Biochemist: The target is an ASCH domain-containing protein from Bacillales.

Target sequence: MLAHLVITGKKTATCSLYKLYALDGEALPEVGQLDVVLDSTDSPVAIIKNKSVEIKKMNEVDESFAIAEGEGDCSYQYWWDEHVKFFSNIVKEYDETFTTDDLLVCERFEVVYPK

Starting minibinder: MKEEKQLKILEEIAEELKKYFKEKGLKGLKKGEFEALLNFFNGEPNKISIRADGFSDETKEKIAQIVVKVLKERFGFKKIEYYIKPRYLAVFFE

Backbone model:
């Protein structure tokens, strides 16, 4: 589960599709913003604080960010393959297409609860 | 608003929403394994955004009422407005 990666400090970054913010009518994340992380049982397990926000093409994301996402073996290839799959699926809900030239909102964060 | 208070607000809202979801047999929000459920935007006014994918408008209204109740009754906020969108709801307060 990704939530346990956050609690253990292995996952300190996340990304999302930039264009979906406008389609949802939602504001972009901001530095200092607090978010509640839920696990798969809907239990609040952590509160995270945003440390940085960068908007860049998926194909411009570097290995240091993939490591910070903390998923799988933390390799760039694992990060790439999983996120191509994830983004390709999620855009179907919007009747949109995904390519690796699409902009990502790349966030880095720290856990502020539990301490 | 200081971070400590923001944290307390988020904790209390999250616990009340967890109770509501359990009572209704509702799963958490779609694709919510890591994705944040509640986003706090500190500002004037403050904003809490809540993902609500797949919930009916009636359920979204209940969720909004729970958030408003916590903000008003437990934290004393006086000016609270909310808006319901297809995939989320937003609560503005000061």
């Amino acid at each position: 589960m990704l939530a346990h990666l956050v609690i253990t400090g292995k996952k300190t970054a996340t990304c999302s599709l930039y264009k979906l913010y406008a389609l949802d009518g939602e504001a972009l994340p901001e530095v200092g913003q607090l978010d509640v992380v839920l696990d798969s049982t809907d239990s609040p397990v952590a509160i995270i604080k945003n440390k940085s926000v960068e908007i860049k093409k998926m194909n411009e994301v570097d290995e240091s960010f993939a490591i910070a996402e903390g998923e799988g073996d933390c390799s760039y290839q694992y990060w790439w393959d999983e996120h191509v799959k994830f983004f390709s699926n999620i855009v179907k809900e919007y009747d949109e297409t995904f390519t690796t030239d699409d902009l990502l909102v790349c966030e880095r964060f720290e856990v502020v609860y539990p301490k | 608003m200081k971070e400590e208070k923001q944290l307390k607000i988020l904790e209390e809202i999250a616990e009340e929403l967890k109770k509501y979801f359990k009572e209704k047999g509702l799963k958490g929000l779609k694709k919510g394994e890591f994705e944040a459920l509640l986003n706090f935007f500190n500002g004037e006014p403050n904003k809490i955004s809540i993902r609500a994918d797949g919930f009916s408008d009636e359920t979204k209204e209940k969720i909004a009422q729970i958030v408003v109740k916590v903000l008003k009754e437990r934290f004393g906020f006086k000016k609270i407005e909310y808006y319901i969108k297809p995939r989320y709801l937003a609560v503005f307060f000061e």

Structural biologist: Every structure here, and every gain, loss or tie in binding, is a computational estimate rather than a measurement.

Biochemist: The first design swaps the binder's L to F at position 10, L to I at 38, F to M at 41 and Y to W at 88. The originals contact the target's L34/V36/I47, V36, A27/Q33 and G25/E26, respectively. Should it keep, gain or lose binding?

Structural biologist: It is predicted to lose binding, and no reliable pose emerges. Reshaping four contacts may spoil the fit, but none can be singled out.

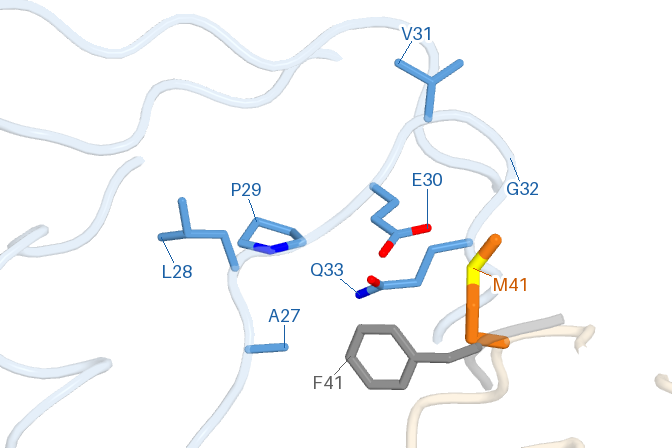
F to M at position 41 near target A27, E30 and Q33, with the old side chain gray, the new one orange and the target blue. In every panel, a dashed line is a polar contact in that particular model; the text goes by what most predictions agree on, which may be fewer bonds.

Biochemist: What's the verdict on L to K at position 7 with F to M at 40? Helix residue L7 rests against target L34 and I47, while F40 makes a backbone hydrogen bond with that L34.

Structural biologist: Unfavorable: weaker predicted binding, with the binder's placement uncertain. A charge against hydrophobic side chains is a plausible cause, though M40 may contribute.

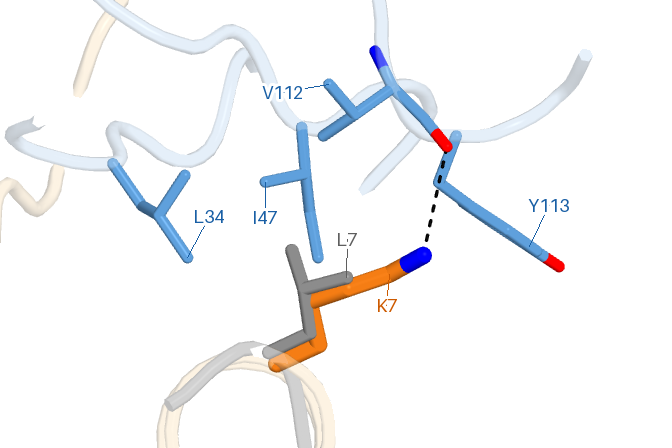
L to K at position 7, with target L34, I47, V112 and Y113.

Biochemist: How would you classify E to M at position 15, where the glutamate only grazes target P44?

Structural biologist: Neutral in the prediction, so the parent stays. Methionine finds no lasting contact, suggesting this helix position lies outside the working interface.

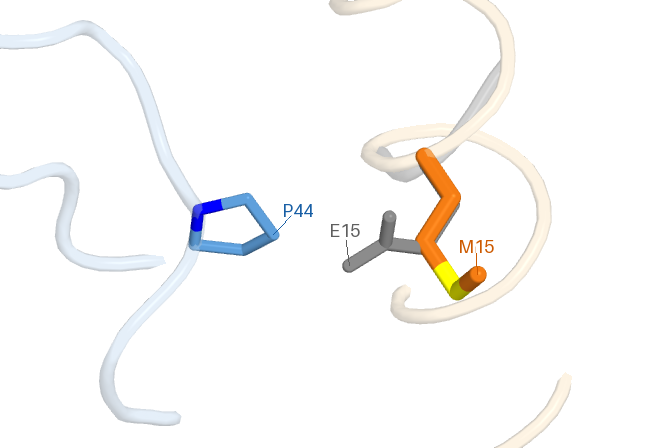
E to M at position 15, beside target P44.

Biochemist: Would G to M at position 28 with K to R at 30 mature affinity? In this loop, G28's backbone hydrogen-bonds to target D42, and K30 has no stable partner.

Structural biologist: Yes, predicted affinity rises greatly, and this becomes the parent. M28 keeps the backbone bond and packs against target L38 and D42. R30 forms a salt bridge with D42 and a hydrogen bond to the target's D39 backbone. Together they probably anchor the loop on this acidic stretch.

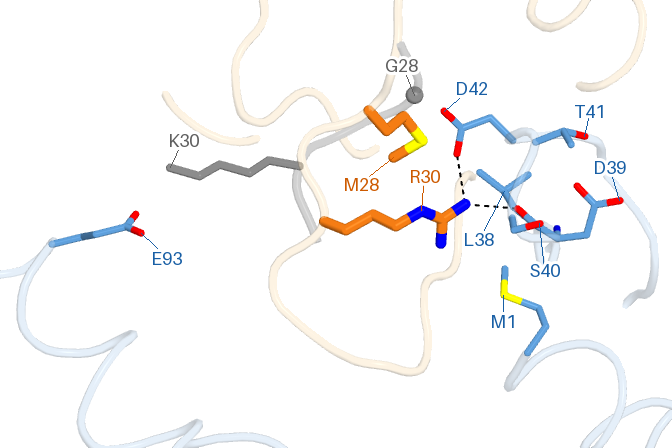
G to M at position 28 and K to R at 30, with target L38, D39 and D42.

Biochemist: Take A to D at position 36 and F to V at 40, both on the binder's first strand. A36 brushes target D35, V36 and V37; F40 has its backbone bond to target L34. Is binding expected to hold?

Structural biologist: No, a large loss is predicted. V40 keeps the bond, and D36 only skims target V36 and L38. An acid near the target's D35 may be unwelcome, or the phenylalanine may support the binder's fold.

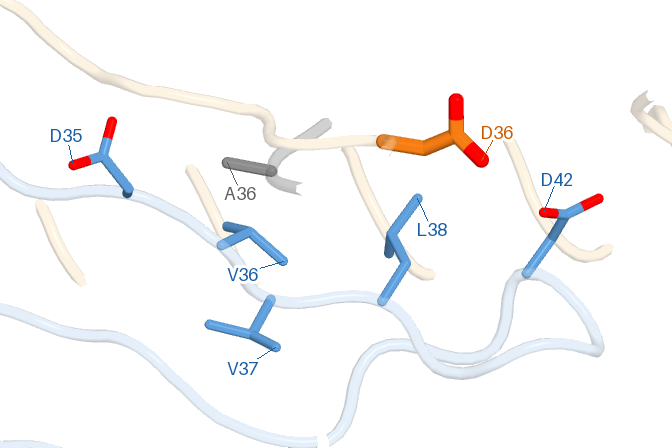
A to D at position 36, with target D35, V36, V37 and L38.

Biochemist: And the verdict on L to F at position 7 with Y to K at 88? L7 touches target L34 and I47; Y88 lies against target G25 and E26, hydrogen-bonding to the G25 backbone.

Structural biologist: Unfavorable: much weaker computed binding. F7 adds target V112, but K88 retains only E26, and the backbone bond between binder E35 and target L38 disappears. Extra bulk at 7 or the missing ring at 88 could be responsible.

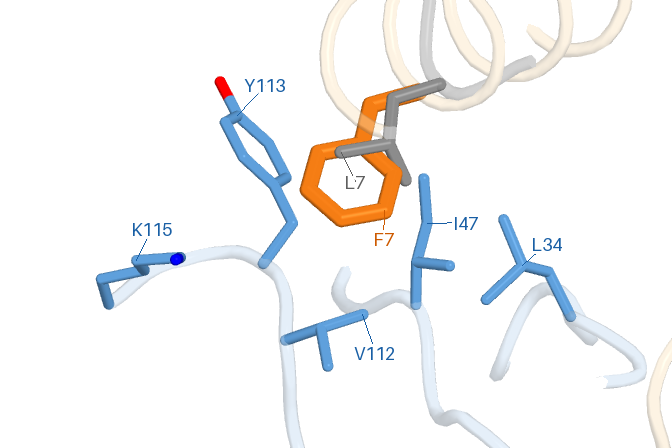
L to F at position 7, with target L34, I47 and V112.

Biochemist: Classify L to F at position 38. The binder's leucine both packs against target V36 and pairs with its backbone.

Structural biologist: Affinity-reducing, by the prediction. F38 still touches V36, but the backbone bond is gone, and binder L7 loses target L34. The ring probably crowds the paired strands.

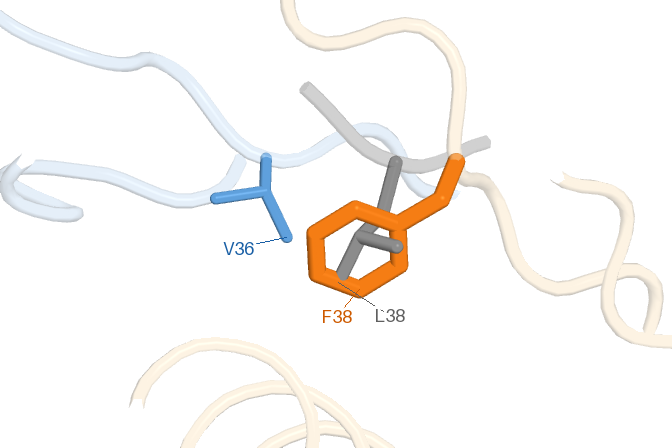
L to F at position 38, against target V36.

Biochemist: Consider E to D at position 3, E to F at 35, R to F at 87 and Y to E at 88. E3 forms a salt bridge with target K49, E35 pairs with target L38, R87 engages target D24, E93 and Y94, and Y88 contacts target G25 and E26. Is this affinity-maturing?

Structural biologist: No, predicted affinity erodes severely, leaving no trustworthy pose. Removing a positive charge and adding a negative one beside target acids looks unfavorable, though the four swaps cannot be separated.

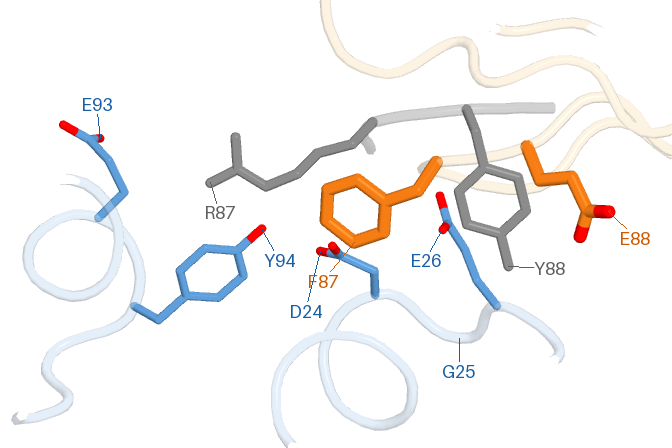
R to F at position 87 and Y to E at 88, with target D24, E26 and E93.

Biochemist: Does N to A at position 39 keep, gain or lose binding? The asparagine hydrogen-bonds to target D35.

Structural biologist: It is predicted to gain, and becomes the parent. Alanine gives up that bond and merely brushes target Q33, L34 and D35, so the contacts don't explain the gain. Perhaps the bond never repaid the cost of shedding water.

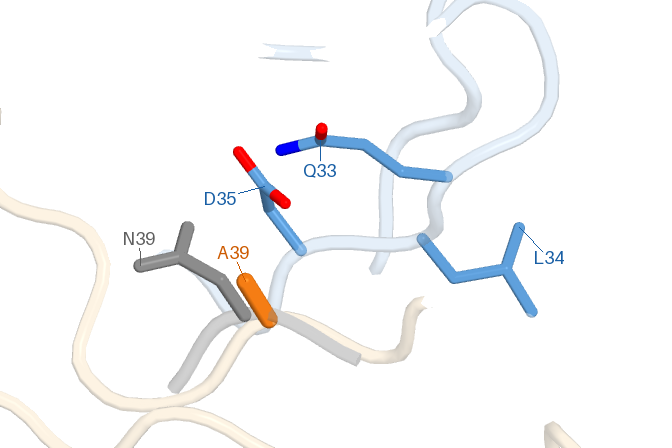
N to A at position 39, with target Q33, L34 and D35.

Biochemist: What about E to Q at position 3 with A to H at 36? E3 has its salt bridge to target K49, and A36 now sits against target D35.

Structural biologist: Unfavorable: weaker modelled binding. Q3 holds K49 by a neutral hydrogen bond, and H36 adds a bond to D35. Losing the charge pair may cost more, or position 36 may dislike anything larger than alanine.

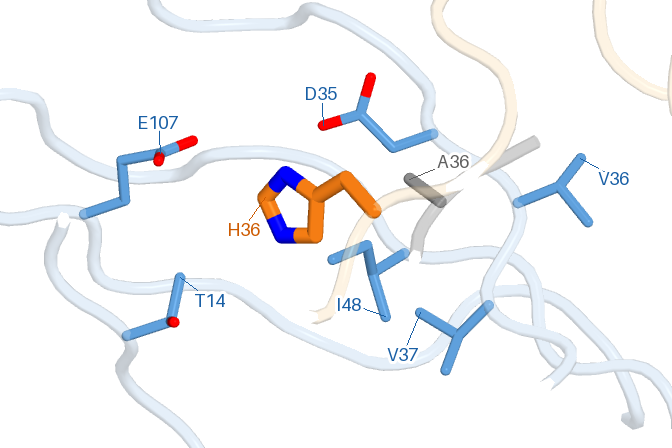
A to H at position 36, with target D35, V36 and V37.

Biochemist: Classify this design: L to I at position 7, K to R at 18, L to P at 29 and F to K at 34. L7 touches target L34 and I47, K18 touches target P44, and L29 has no regular partner. F34 nestles among target L2, V6, K11, T14, V37 and F109.

Structural biologist: Predicted to be affinity-enhancing, so it is the new parent. K34 forms salt bridges with target D35 and E107, hydrogen-bonds to N50, and packs against T14, I48 and F109. R18 hydrogen-bonds to target S43 and the D42 backbone, I7 meets target I47 and Y113, and P29 grazes target L38. Lysine's greasy stem and charged tip seem suited to that mixed site, but the credit belongs to the set.

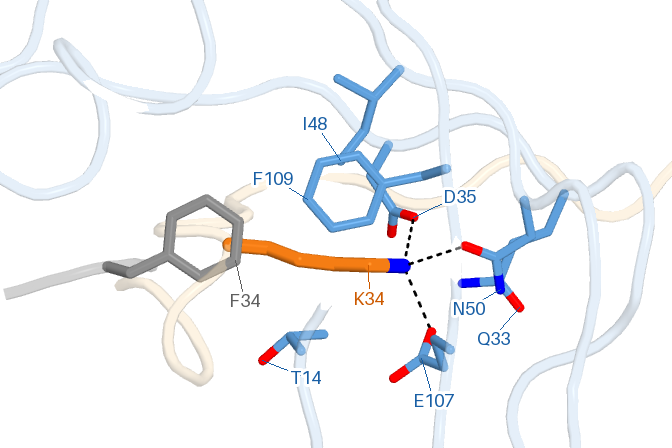
F to K at position 34, with target D35, N50 and E107, the old binder overlaid on the new pose.

Biochemist: Would L to D at position 10 mature affinity? The leucine packs against target L34, V36 and I47.

Structural biologist: No, predicted affinity falls sharply, and no dependable pose remains. This lone swap probably strands a charge on a hydrophobic patch while removing the leucine's packing.

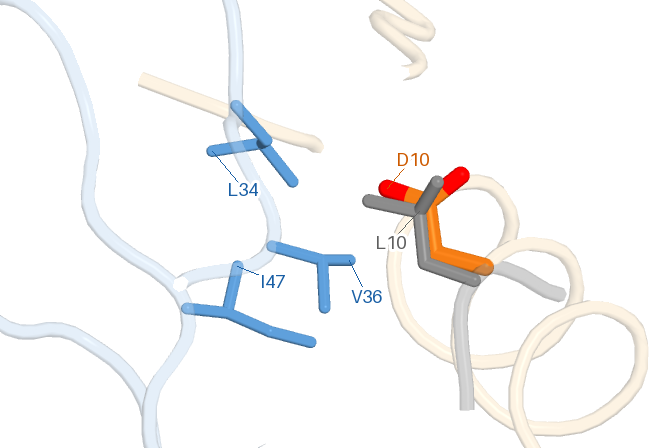
L to D at position 10, overlaid on the parent's pose, with target L34, V36 and I47.

Biochemist: E4 makes no persistent target contact. What is expected of E to R at position 4?

Structural biologist: It is likely to keep its binding. Arginine finds no partner either, which presumably explains why reversing the charge matters so little.

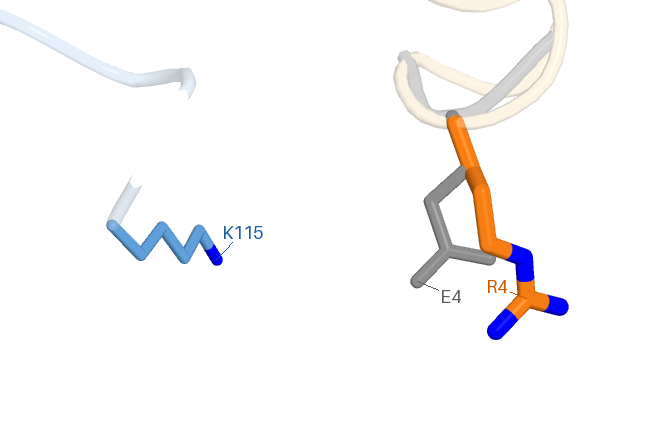
E to R at position 4, with target K115.

Biochemist: Your verdict on F to Y at position 41, whose ring lies against target E30 and Q33?

Structural biologist: Indifferent: no real predicted change. Tyrosine makes the same contacts, and its hydroxyl apparently adds nothing.

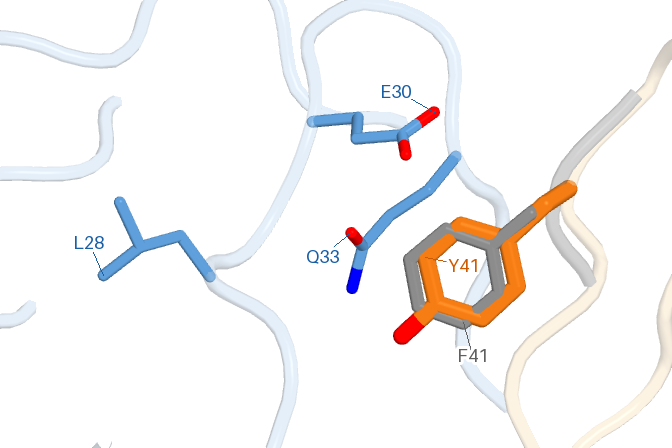
F to Y at position 41, with target L28, E30 and Q33.

Biochemist: How do you class E to L at position 35 with Y to F at 88? E35 pairs with the target's L38 backbone; Y88 bonds to the target's G25 backbone and touches E26.

Structural biologist: Computed as neutral, although the binder shifts. L35 trades its backbone bond for packing against target L2, V6 and K11, while F88 lies on G25 and E26 without a hydrogen bond. Gains and losses may cancel, and the parent stands.

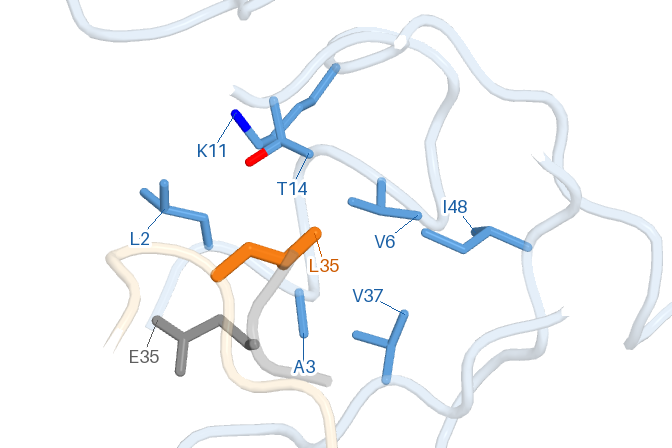
E to L at position 35, with target L2, V6 and K11, the old binder overlaid on the new pose.

Biochemist: Is R to E at position 18 with M to P at 28 affinity-maturing? R18 bonds to target D42 and S43; M28 packs against target L38 and D42, with a backbone bond to the latter.

Structural biologist: No, predicted affinity stays flat. E18 still bonds to S43 and also touches target P44. P28 loses the backbone bond but preserves the packing, which may be what counts there.

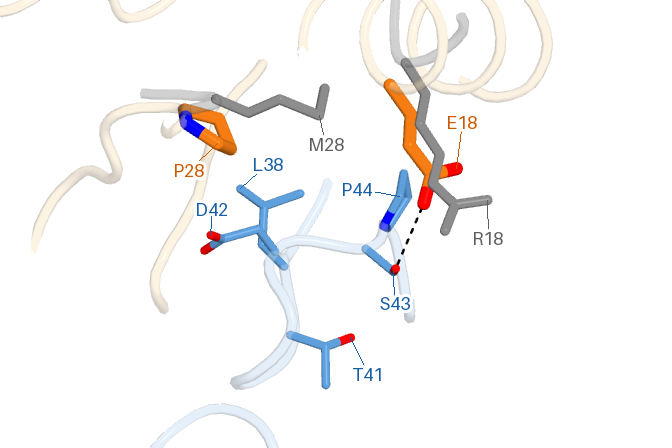
R to E at position 18 and M to P at 28, with target L38, D42, S43 and P44.

Biochemist: Now M to V at position 28 and R to Y at 30. Both originals touch target L38 and D42, and R30 also bonds to the target's D39 backbone. Keep, gain or lose?

Structural biologist: Likely to lose a great deal of binding. The pose moves, with V28 against target D39 and Y30 reaching target L2 and T14. Neither holds D42, so the loop has probably lost its anchor.

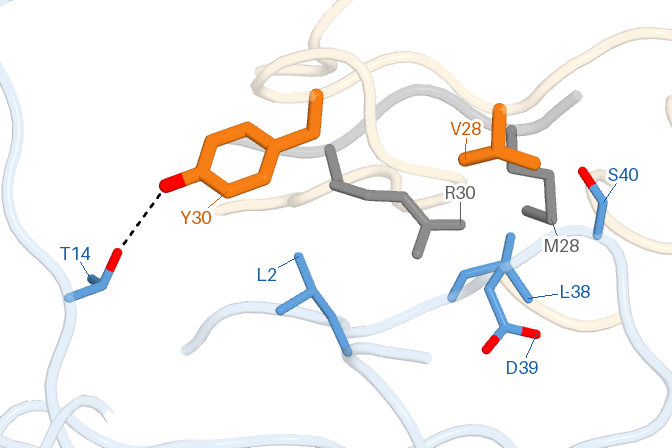
M to V at position 28 and R to Y at 30, with target L2, T14 and D39, the old binder overlaid on the new pose.

Biochemist: What's the verdict on M to H at position 28, K to Y at 34, E to W at 35 and A to F at 36? On the target, M28 holds L38 and D42, K34 bridges D35 and E107, E35 pairs with L38, and A36 touches D35.

Structural biologist: Unfavorable: far weaker predicted binding, in a displaced pose. H28 scarcely reaches target S40, Y34 moves to target L2, V37 and D39 without salt bridges, and W35 loses the backbone pairing. F36 still touches D35. Three consecutive large rings may simply not fit.

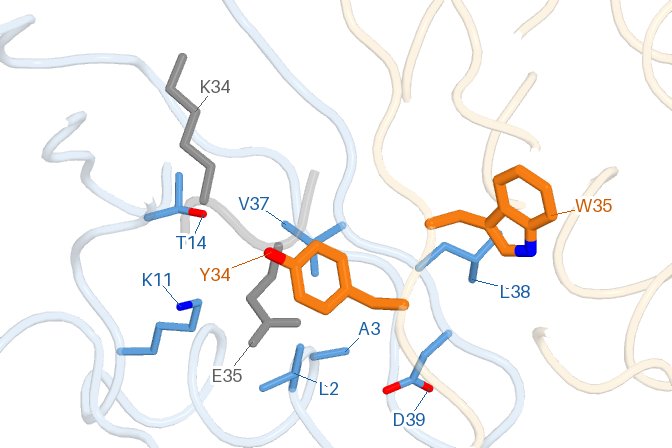
K to Y at position 34 and E to W at 35, with target L2, V37 and D39, the old binder overlaid on the new pose.

Biochemist: Classify R to N at position 51, where the arginine forms a salt bridge with target E26.

Structural biologist: Neutral, as modelled. Asparagine keeps no steady contact, so the bridge seems dispensable, perhaps because binder K31 also pairs with E26 in the parent.

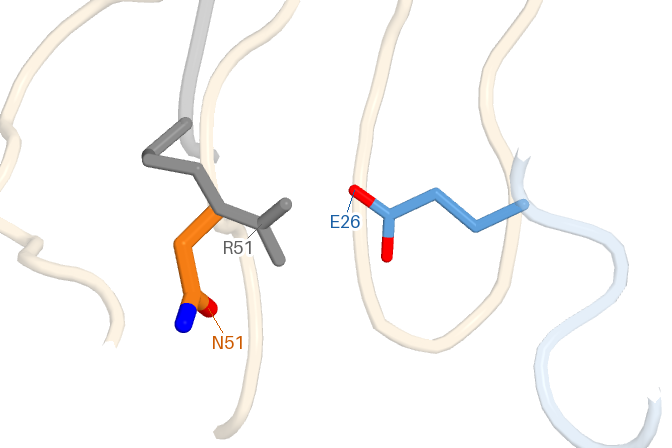
R to N at position 51, with target E26.

Biochemist: Which design comes out best overall?

Structural biologist: The current parent, carrying I7, R18, M28, P29, R30, K34 and A39. Its modelled interface is confident, and it is predicted to bind far better than the start.

Final sequence: MKEEKQIKILEEIAEELRKYFKEKGLKMPRKGEKEALLAFFNGEPNKISIRADGFSDETKEKIAQIVVKVLKERFGFKKIEYYIKPRYLAVFFE

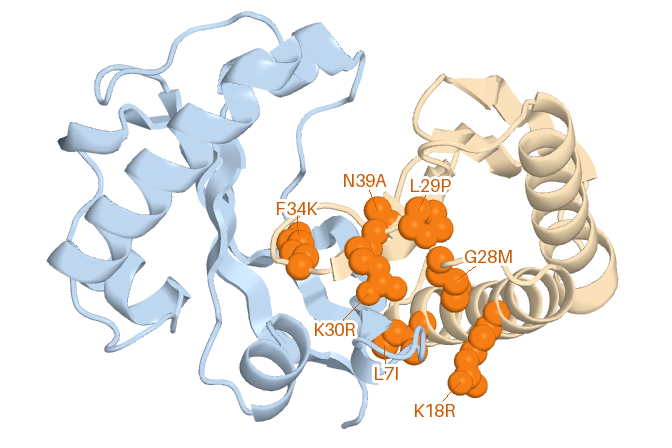
The final complex, with the target pale blue, the binder pale orange and the changed side chains as orange spheres.

Biochemist: So what does this target want from a binder?

Structural biologist: The predictions favor a strand, binder positions 35 to 40, paired with the target's backbone from L34 to L38, with leucine at 38 and alanine at 36 and 39. Beside it, aliphatic helix residues at 7 and 10 cover the target's hydrophobic patch of L34, V36 and I47.

They also favor methionine or proline packing at 28, arginine at 30 facing target D42, lysine at 34 facing target D35 and E107, and tyrosine or phenylalanine at 88, though those preferences come from combined swaps. Positions 4, 15 and 51 look tolerant.

The clearest things to avoid are an acid at 10 and a ring at 38, each predicted to weaken binding on its own. Less certainly, avoid charge or extra bulk at 7, larger residues at 36, and stripping positive charges from the loops that face the target's acids.